# Reading a minibinder interface on Prophage pi2 protein 40

A tryptophan, the bulkiest of side chains, sits among the helices of the site examined here on Prophage pi2 protein 40. Every structure and binding outcome below is computed, and none is measured.

Target sequence: MLKKVINVGGKEVAFRSSATVPRLYRAKFKRDIFKDLAKLESSYKGSKEEGEEFAIDDLEIFENVAYIMAYHADNTIPDNIDDWLDQFEMFSIYEVLPEILALWGTNLITDIDSKKNLKKVAGR

Starting minibinder, 77 residues: NEEEEAKPLAILIFIILAAAGYAETNPTARRTLRRAVELLQEYDEDELERIVKASGSKSMEKALKRAERVVDDFLNQ

The two are predicted to dock like this:
């Protein structure tokens, strides 16, 4: 089970990660999460090479992912991300991000191990 | 400014972990993952450990270790 309760701005919030997060992201935001990731990577590269700080719009993807994972865990939260974010007096994605990353990475490591098992069984 | 160094690293780790799950079937995800892996490789291991220890976050530590496993898997495909 890939679910964790994290304290966000003094409020406990349940988050859930699964393989469906990219589909939920597209359903909710009508955008391709991987195109948003590509944009973030480009901003990261520019920031590192030229010393530019991230714009607020570059960090929007983190709020979107956090919302999707929260909605995945609890579908009674507001259907609108802005209404959900307004529930927090001080939402800081930088405080939440490491916890979300740890949860997201669990799905991925399991999938990698499954692929290795399939190769081993196939005799390759 | 050790806290400031942790933020860019967390973002880079997020890009890697989020893209890697779909890199086999999504060309945008694969290209993004390749570029993010190259950026992570610009860090020394000592530098990564210093930044993660300074963050004080066990979750950040776990995320970095998972990102390193993803990188190893990606480079050995």

Each candidate mutates the binder and is compared with the parent sequence, meaning the best design so far. The starting design has no reliably predicted position on the target.

## Candidate 1

Q: Is the I15->Q variant predicted to bind less well than the parent sequence?

A: Yes, less well. A hydrophobic side chain in binder helix 1 becomes polar, which may cost nonpolar surface. Neither design docks reliably, so contacts cannot confirm this. The parent sequence stays.

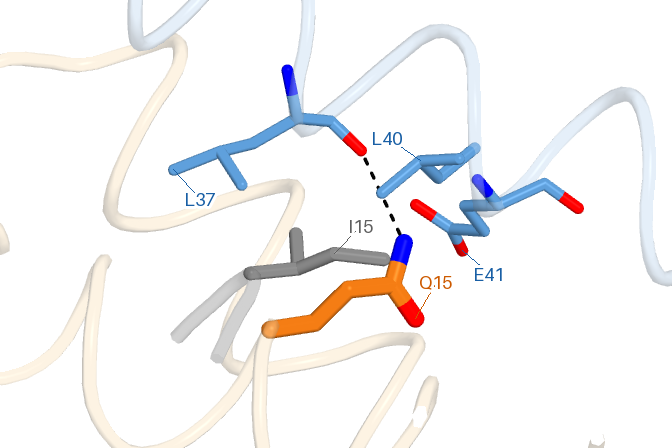
I15->Q near target L37, L40 and E41, with the old side chain gray, the new one orange and target residues blue. In every panel, a dashed line is a polar contact in that particular model; the text goes by what most predictions agree on, which may be fewer bonds.

## Candidate 2

Q: Is Y22->L + E24->Q expected to enhance affinity, reduce it or leave it alone?

A: It is predicted to reduce affinity. A binder loop loses both an aromatic ring and a negative charge, but without a dependable pose neither loss can be blamed. The pair is dropped.

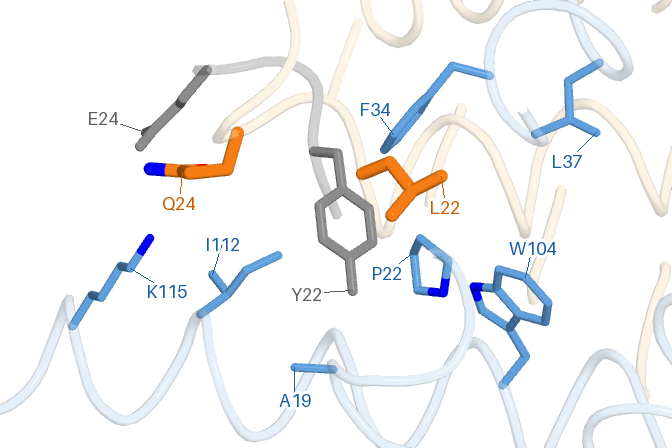
Y22->L + E24->Q with target A19, P22, F34, L37, W104, I112 and K115.

## Candidate 3

Q: Would the binder be expected to bind better or worse after Y22->F?

A: Neither, it should be similar. The loop keeps its ring and loses only a hydroxyl. Docking remains uncertain, so this says little about the hydroxyl's value, and Y22 stays.

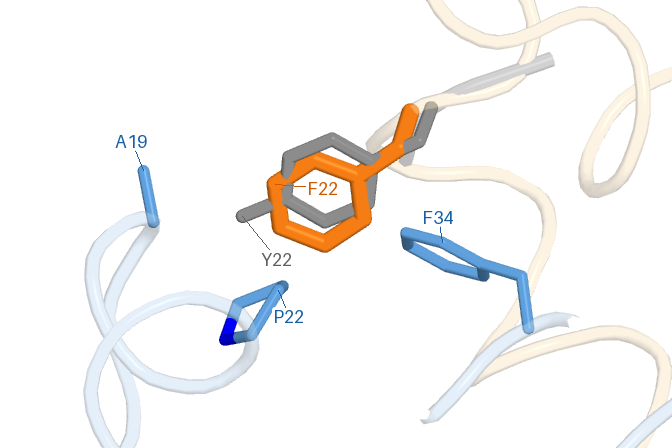
Y22->F beside target A19, P22 and F34.

## Candidate 4

Q: What's the predicted binding verdict on L17->F + S59->A?

A: Very favorable: much stronger modelled binding. A well-defined pose appears where there was none. In binder helix 1, F17 lies against target L101, W104, G105 and L108. In binder helix 4, A59 meets target P98 and E99.

Glycine has no side chain, so target G105 plausibly leaves room for a ring beside the tryptophan, while alanine favors a helix more than serine does. The credit cannot be divided, and both mutations enter the parent sequence.

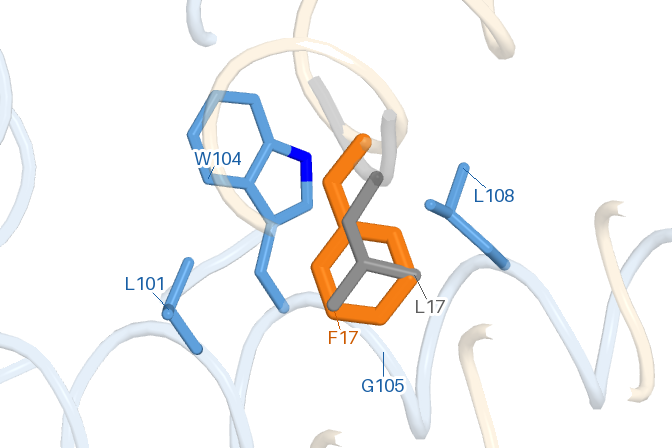
L17->F among target L101, W104, G105 and L108.

## Candidate 5

Q: Is L39->I + A63->L predicted to be harmful or helpful?

A: Very harmful, apparently. In the parent sequence, L39 of binder helix 2 touches target Y44, and A63 of helix 4 touches target L101. The variant no longer docks convincingly. Leucine may overfill the alanine's space, or beta-branched isoleucine may fit its helix poorly. Neither is kept.

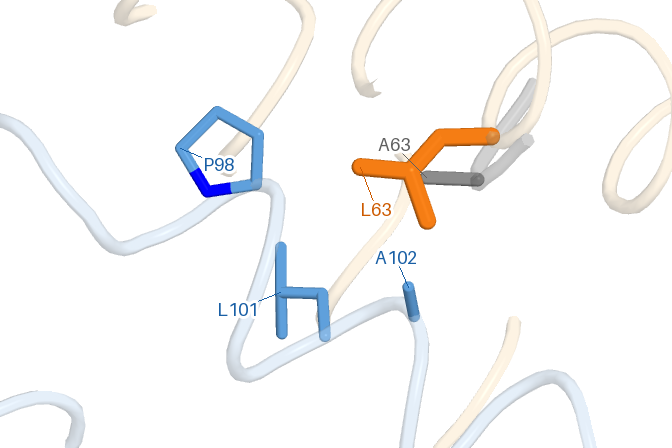
A63->L near target P98, L101 and A102.

## Candidate 6

Q: Does the R69->K variant bind less well than the parent sequence in the prediction?

A: Yes, less well. Both side chains, in binder helix 4, touch target I109 and form a salt bridge with target D113. Lysine even avoids arginine's close approach to the positive target K116. Elsewhere, binder P8 loses a backbone hydrogen bond to target Y44. The local contacts do not explain the decline, and R69 stays.

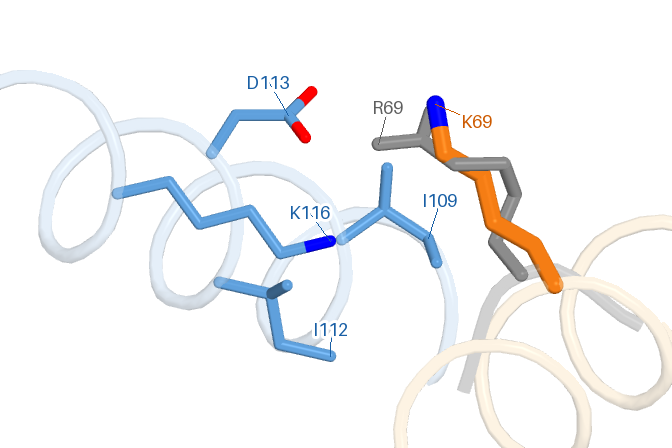
R69->K with target I109, I112, D113 and K116.

## Candidate 7

Q: How is F14->D + E24->Y categorised for predicted affinity?

A: Strongly affinity-reducing. F14, in binder helix 1, fills a hydrophobic pocket of target L37, L40, I61, F62, V65, L101 and W104, while the binder's loop residue E24 forms a salt bridge with target K115. After the mutations, no reliable pose remains. A small, charged aspartate in that oily pocket is the likelier cause, though it is not tested alone. Both are dropped.

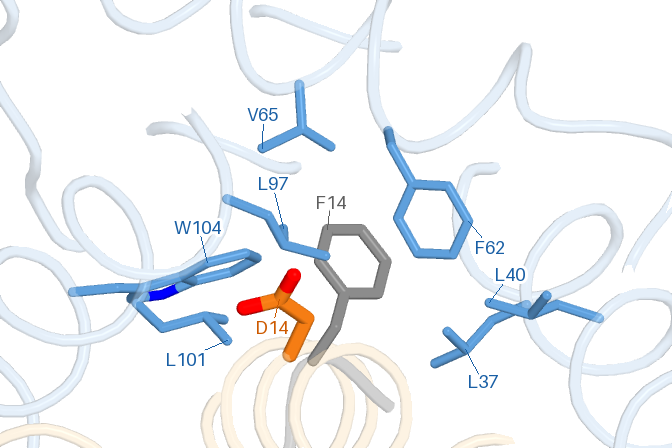
F14->D, laid onto the earlier design's pose, among target L37, L40, F62, V65, L97, L101 and W104.

## Candidate 8

Q: Should binding be better or worse after A59->Q?

A: Worse, the prediction suggests. Glutamine in binder helix 4 keeps alanine's contacts with target P98 and E99 and also reaches target A102. Elsewhere, binder Y43 gains a hydrogen bond to target Y44, and binder R69 is no longer close to target K116. These apparent gains do not explain the result. Perhaps a long polar side chain fits poorly so near the target helix. A59 stays.

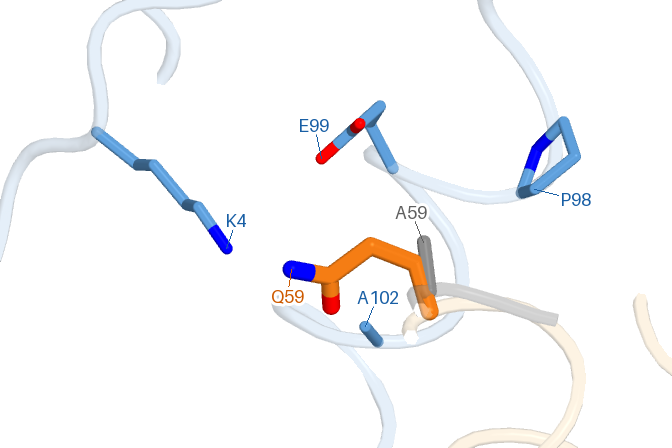
A59->Q with target K4, P98, E99 and A102.

## Candidate 9

Q: What's the computed verdict on R66->Q?

A: Favorable: stronger predicted binding. Arginine in binder helix 4 lies along target G105, T106 and I109, hydrogen bonding to T106. Glutamine keeps that bond, still touches G105 and I109, and adds a hydrogen bond to the backbone of target A102. Binder K62 now meets A102 too. With no salt bridge at stake, a shorter, uncharged side chain probably suits this stretch better. Q66 joins the parent sequence.

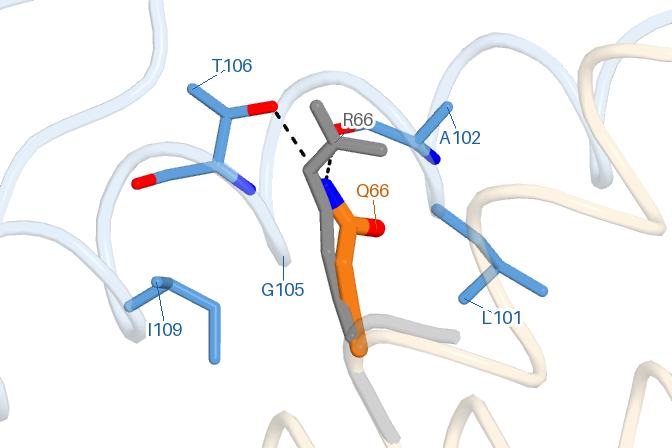
R66->Q along target L101, A102, G105, T106 and I109.

## Candidate 10

Q: Is A10->L + I15->L expected to harm or help binding?

A: It helps, apparently. Both positions are in binder helix 1. A10 touches target L97, whereas L10 reaches target P98, which binder M60 stops touching. L15 retains isoleucine's contacts with target L37, L40 and E41 but gives up Y44. Leucine may fill space better at position 10 and suit the helix better at 15, though neither is tested alone. Both are carried forward.

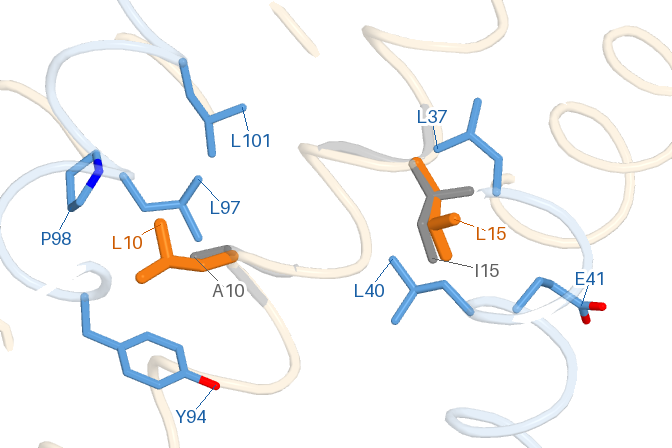
A10->L + I15->L with target L37, L40, E41, Y94, L97, P98 and L101.

## Candidate 11

Q: Is the D73->E variant expected to bind less well than the parent sequence?

A: No, about as well. The longer acid in binder helix 4 still touches target I112 and adds a salt bridge with target K116, while binder V70 loses contact with target L108. The changes may offset each other, or the bridge may be worth little against competing water. D73 stays.

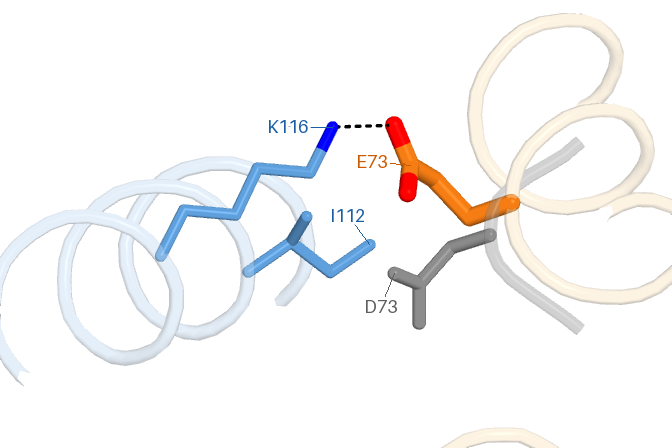
D73->E beside target I112 and K116.

## Candidate 12

Q: Does E4->K + D73->E count as enhancing, reducing or neutral for predicted affinity?

A: Affinity-neutral. E4, early in binder helix 1, has no consistent target contact, and K4 only grazes target E53. Binder E73 again touches target I112 and pairs with K116. Since D73->E alone is also neutral, the charge reversal seems to add little. Neither is kept.

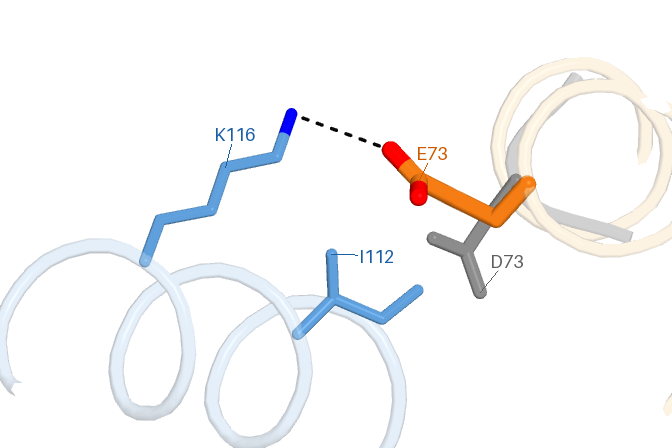
D73->E with target I112 and K116.

## Candidate 13

Q: Would modelled binding be better or worse after K7->Q + A18->M?

A: Worse, apparently. In binder helix 1, position 7 touches target Y94 either way. M18 keeps alanine's contacts with target L37 and W104 and extends to V65. Binder T32 gains target L37, but binder F14 loses W104. Methionine may crowd the neighboring phenylalanine, although the lost lysine charge could also matter. Both are dropped.

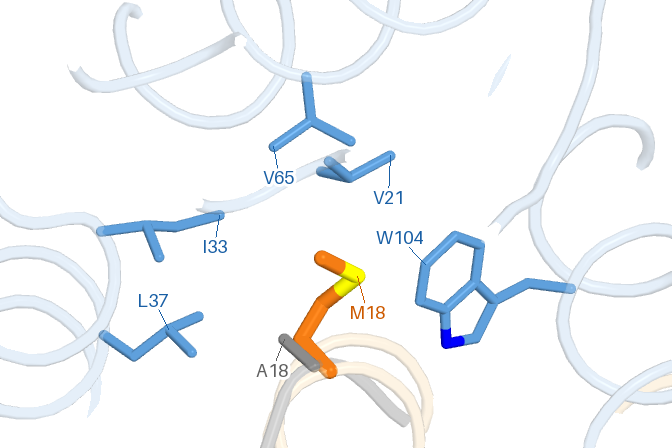
A18->M among target V21, I33, L37, V65 and W104.

## Candidate 14

Q: What's the predicted verdict on E24->R + Q66->L?

A: Indifferent: no real change. In the binder's loop, E24 only brushes target K115, and R24 finds no lasting partner. In helix 4, L66 covers target A102, G105, T106 and I109 without glutamine's hydrogen bonds. Binder V70 shifts from target L108 to I109, and binder D73 pairs with target K116.

Nonpolar contact may compensate for the lost bonds, suggesting that moderate size and lack of charge matter most at position 66. The parent sequence stays.

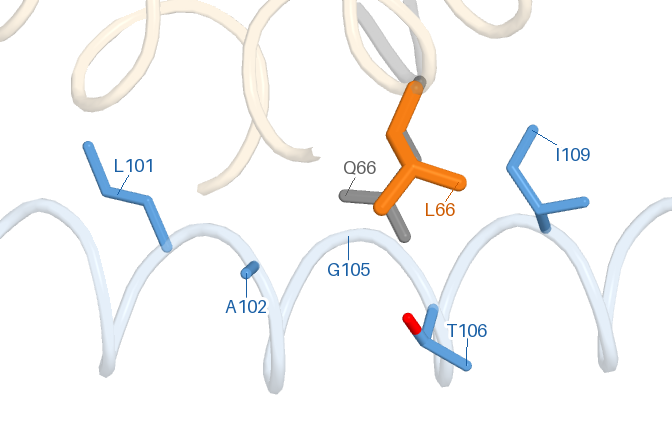
Q66->L along target L101, A102, G105, T106 and I109.

## Candidate 15

Q: In the prediction, is A29->L + A63->E harmful or helpful?

A: Very harmful, apparently. L29, in binder helix 2, adds target L37 to alanine's contact with F34. E63, in helix 4, adds target A102 to alanine's contact with L101. Binder T32 gains target E41, and binder Y43 hydrogen bonds to target Y44.

However, binder L10 loses target P98, binder F14 loses target I61, and binder Y22 loses its hydrogen bond to the backbone of target A19. The larger side chains may wedge the surfaces out of alignment, and glutamate also brings charge against a leucine. Both are dropped.

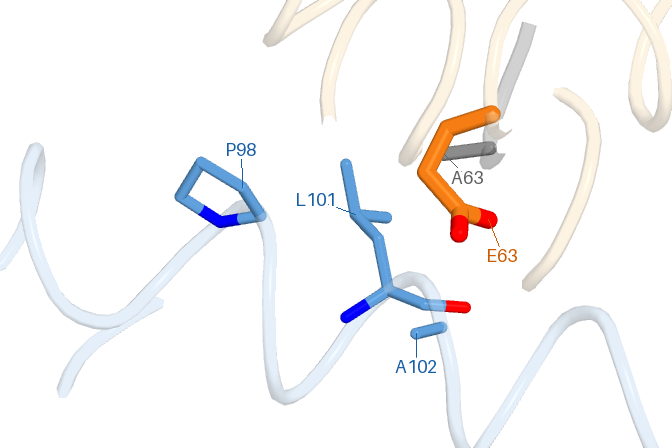
A63->E near target P98, L101 and A102.

## Candidate 16

Q: Is the A19->G variant predicted to bind less well than the parent sequence?

A: No, about as well. Either residue in binder helix 1 makes only glancing contact with target L37, so the methyl group probably contributes little to the interface. Binder A19 stays.

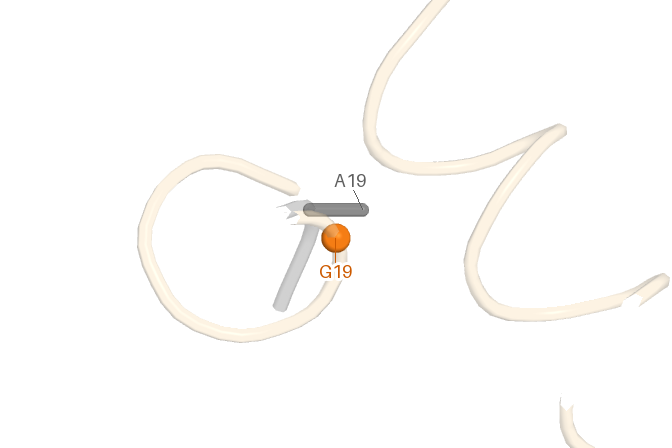
A19->G, with no target residue close enough to be drawn.

## Candidate 17

Q: Which predicted category fits E24->M + R35->K: enhancing, reducing or neutral?

A: Affinity-neutral. In the binder's loop, methionine gives up the faint contact between E24 and target K115. In helix 2, K35 still touches target E41 but lacks arginine's salt bridge with it. Neither interaction seems essential, and the parent sequence stays.

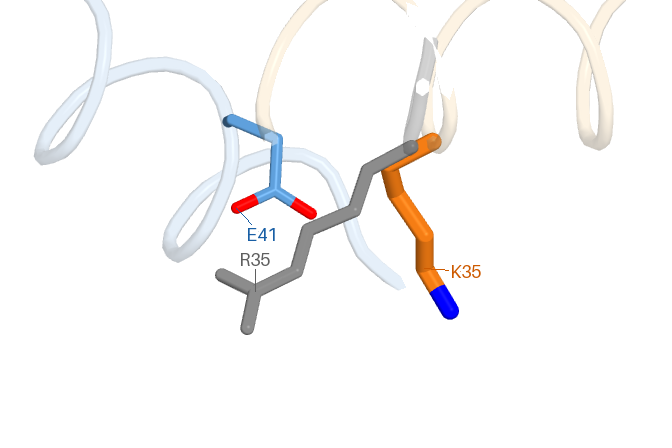
R35->K beside target E41.

## The best design

Candidate 10 is the best overall, carrying A10->L + I15->L + L17->F + S59->A + R66->Q. It has a confidently modelled interface and is predicted to bind far better than the start.

Final sequence: NEEEEAKPLLILIFLIFAAAGYAETNPTARRTLRRAVELLQEYDEDELERIVKASGSKAMEKALKQAERVVDDFLNQ

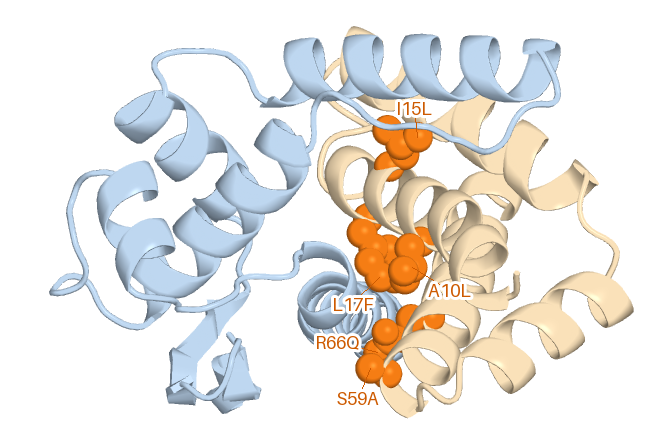
The whole final complex, with the target pale blue, the binder pale orange and side chains that differ from the start as orange spheres.

## What this target wants

The predictions favor a hydrophobic face on binder helix 1, with aromatic F14 and F17 both meeting target L101 and W104. Binder L10 and L15 flank them, while binder P8, I11 and L12 meet target Y44. Binder Y22 and the start of helix 2 cover target F34.

In binder helix 4, they favor alanine at 59, a medium-sized uncharged residue at 66, and arginine over lysine at 69, facing target D113. Alanine also looks safest at binder positions 18, 29 and 63, although each is enlarged only alongside another mutation.

They argue against charge in the pocket around binder F14 and against extra bulk where small residues already touch the target. Adding or removing salt bridges at binder positions 35 and 73 makes little predicted difference.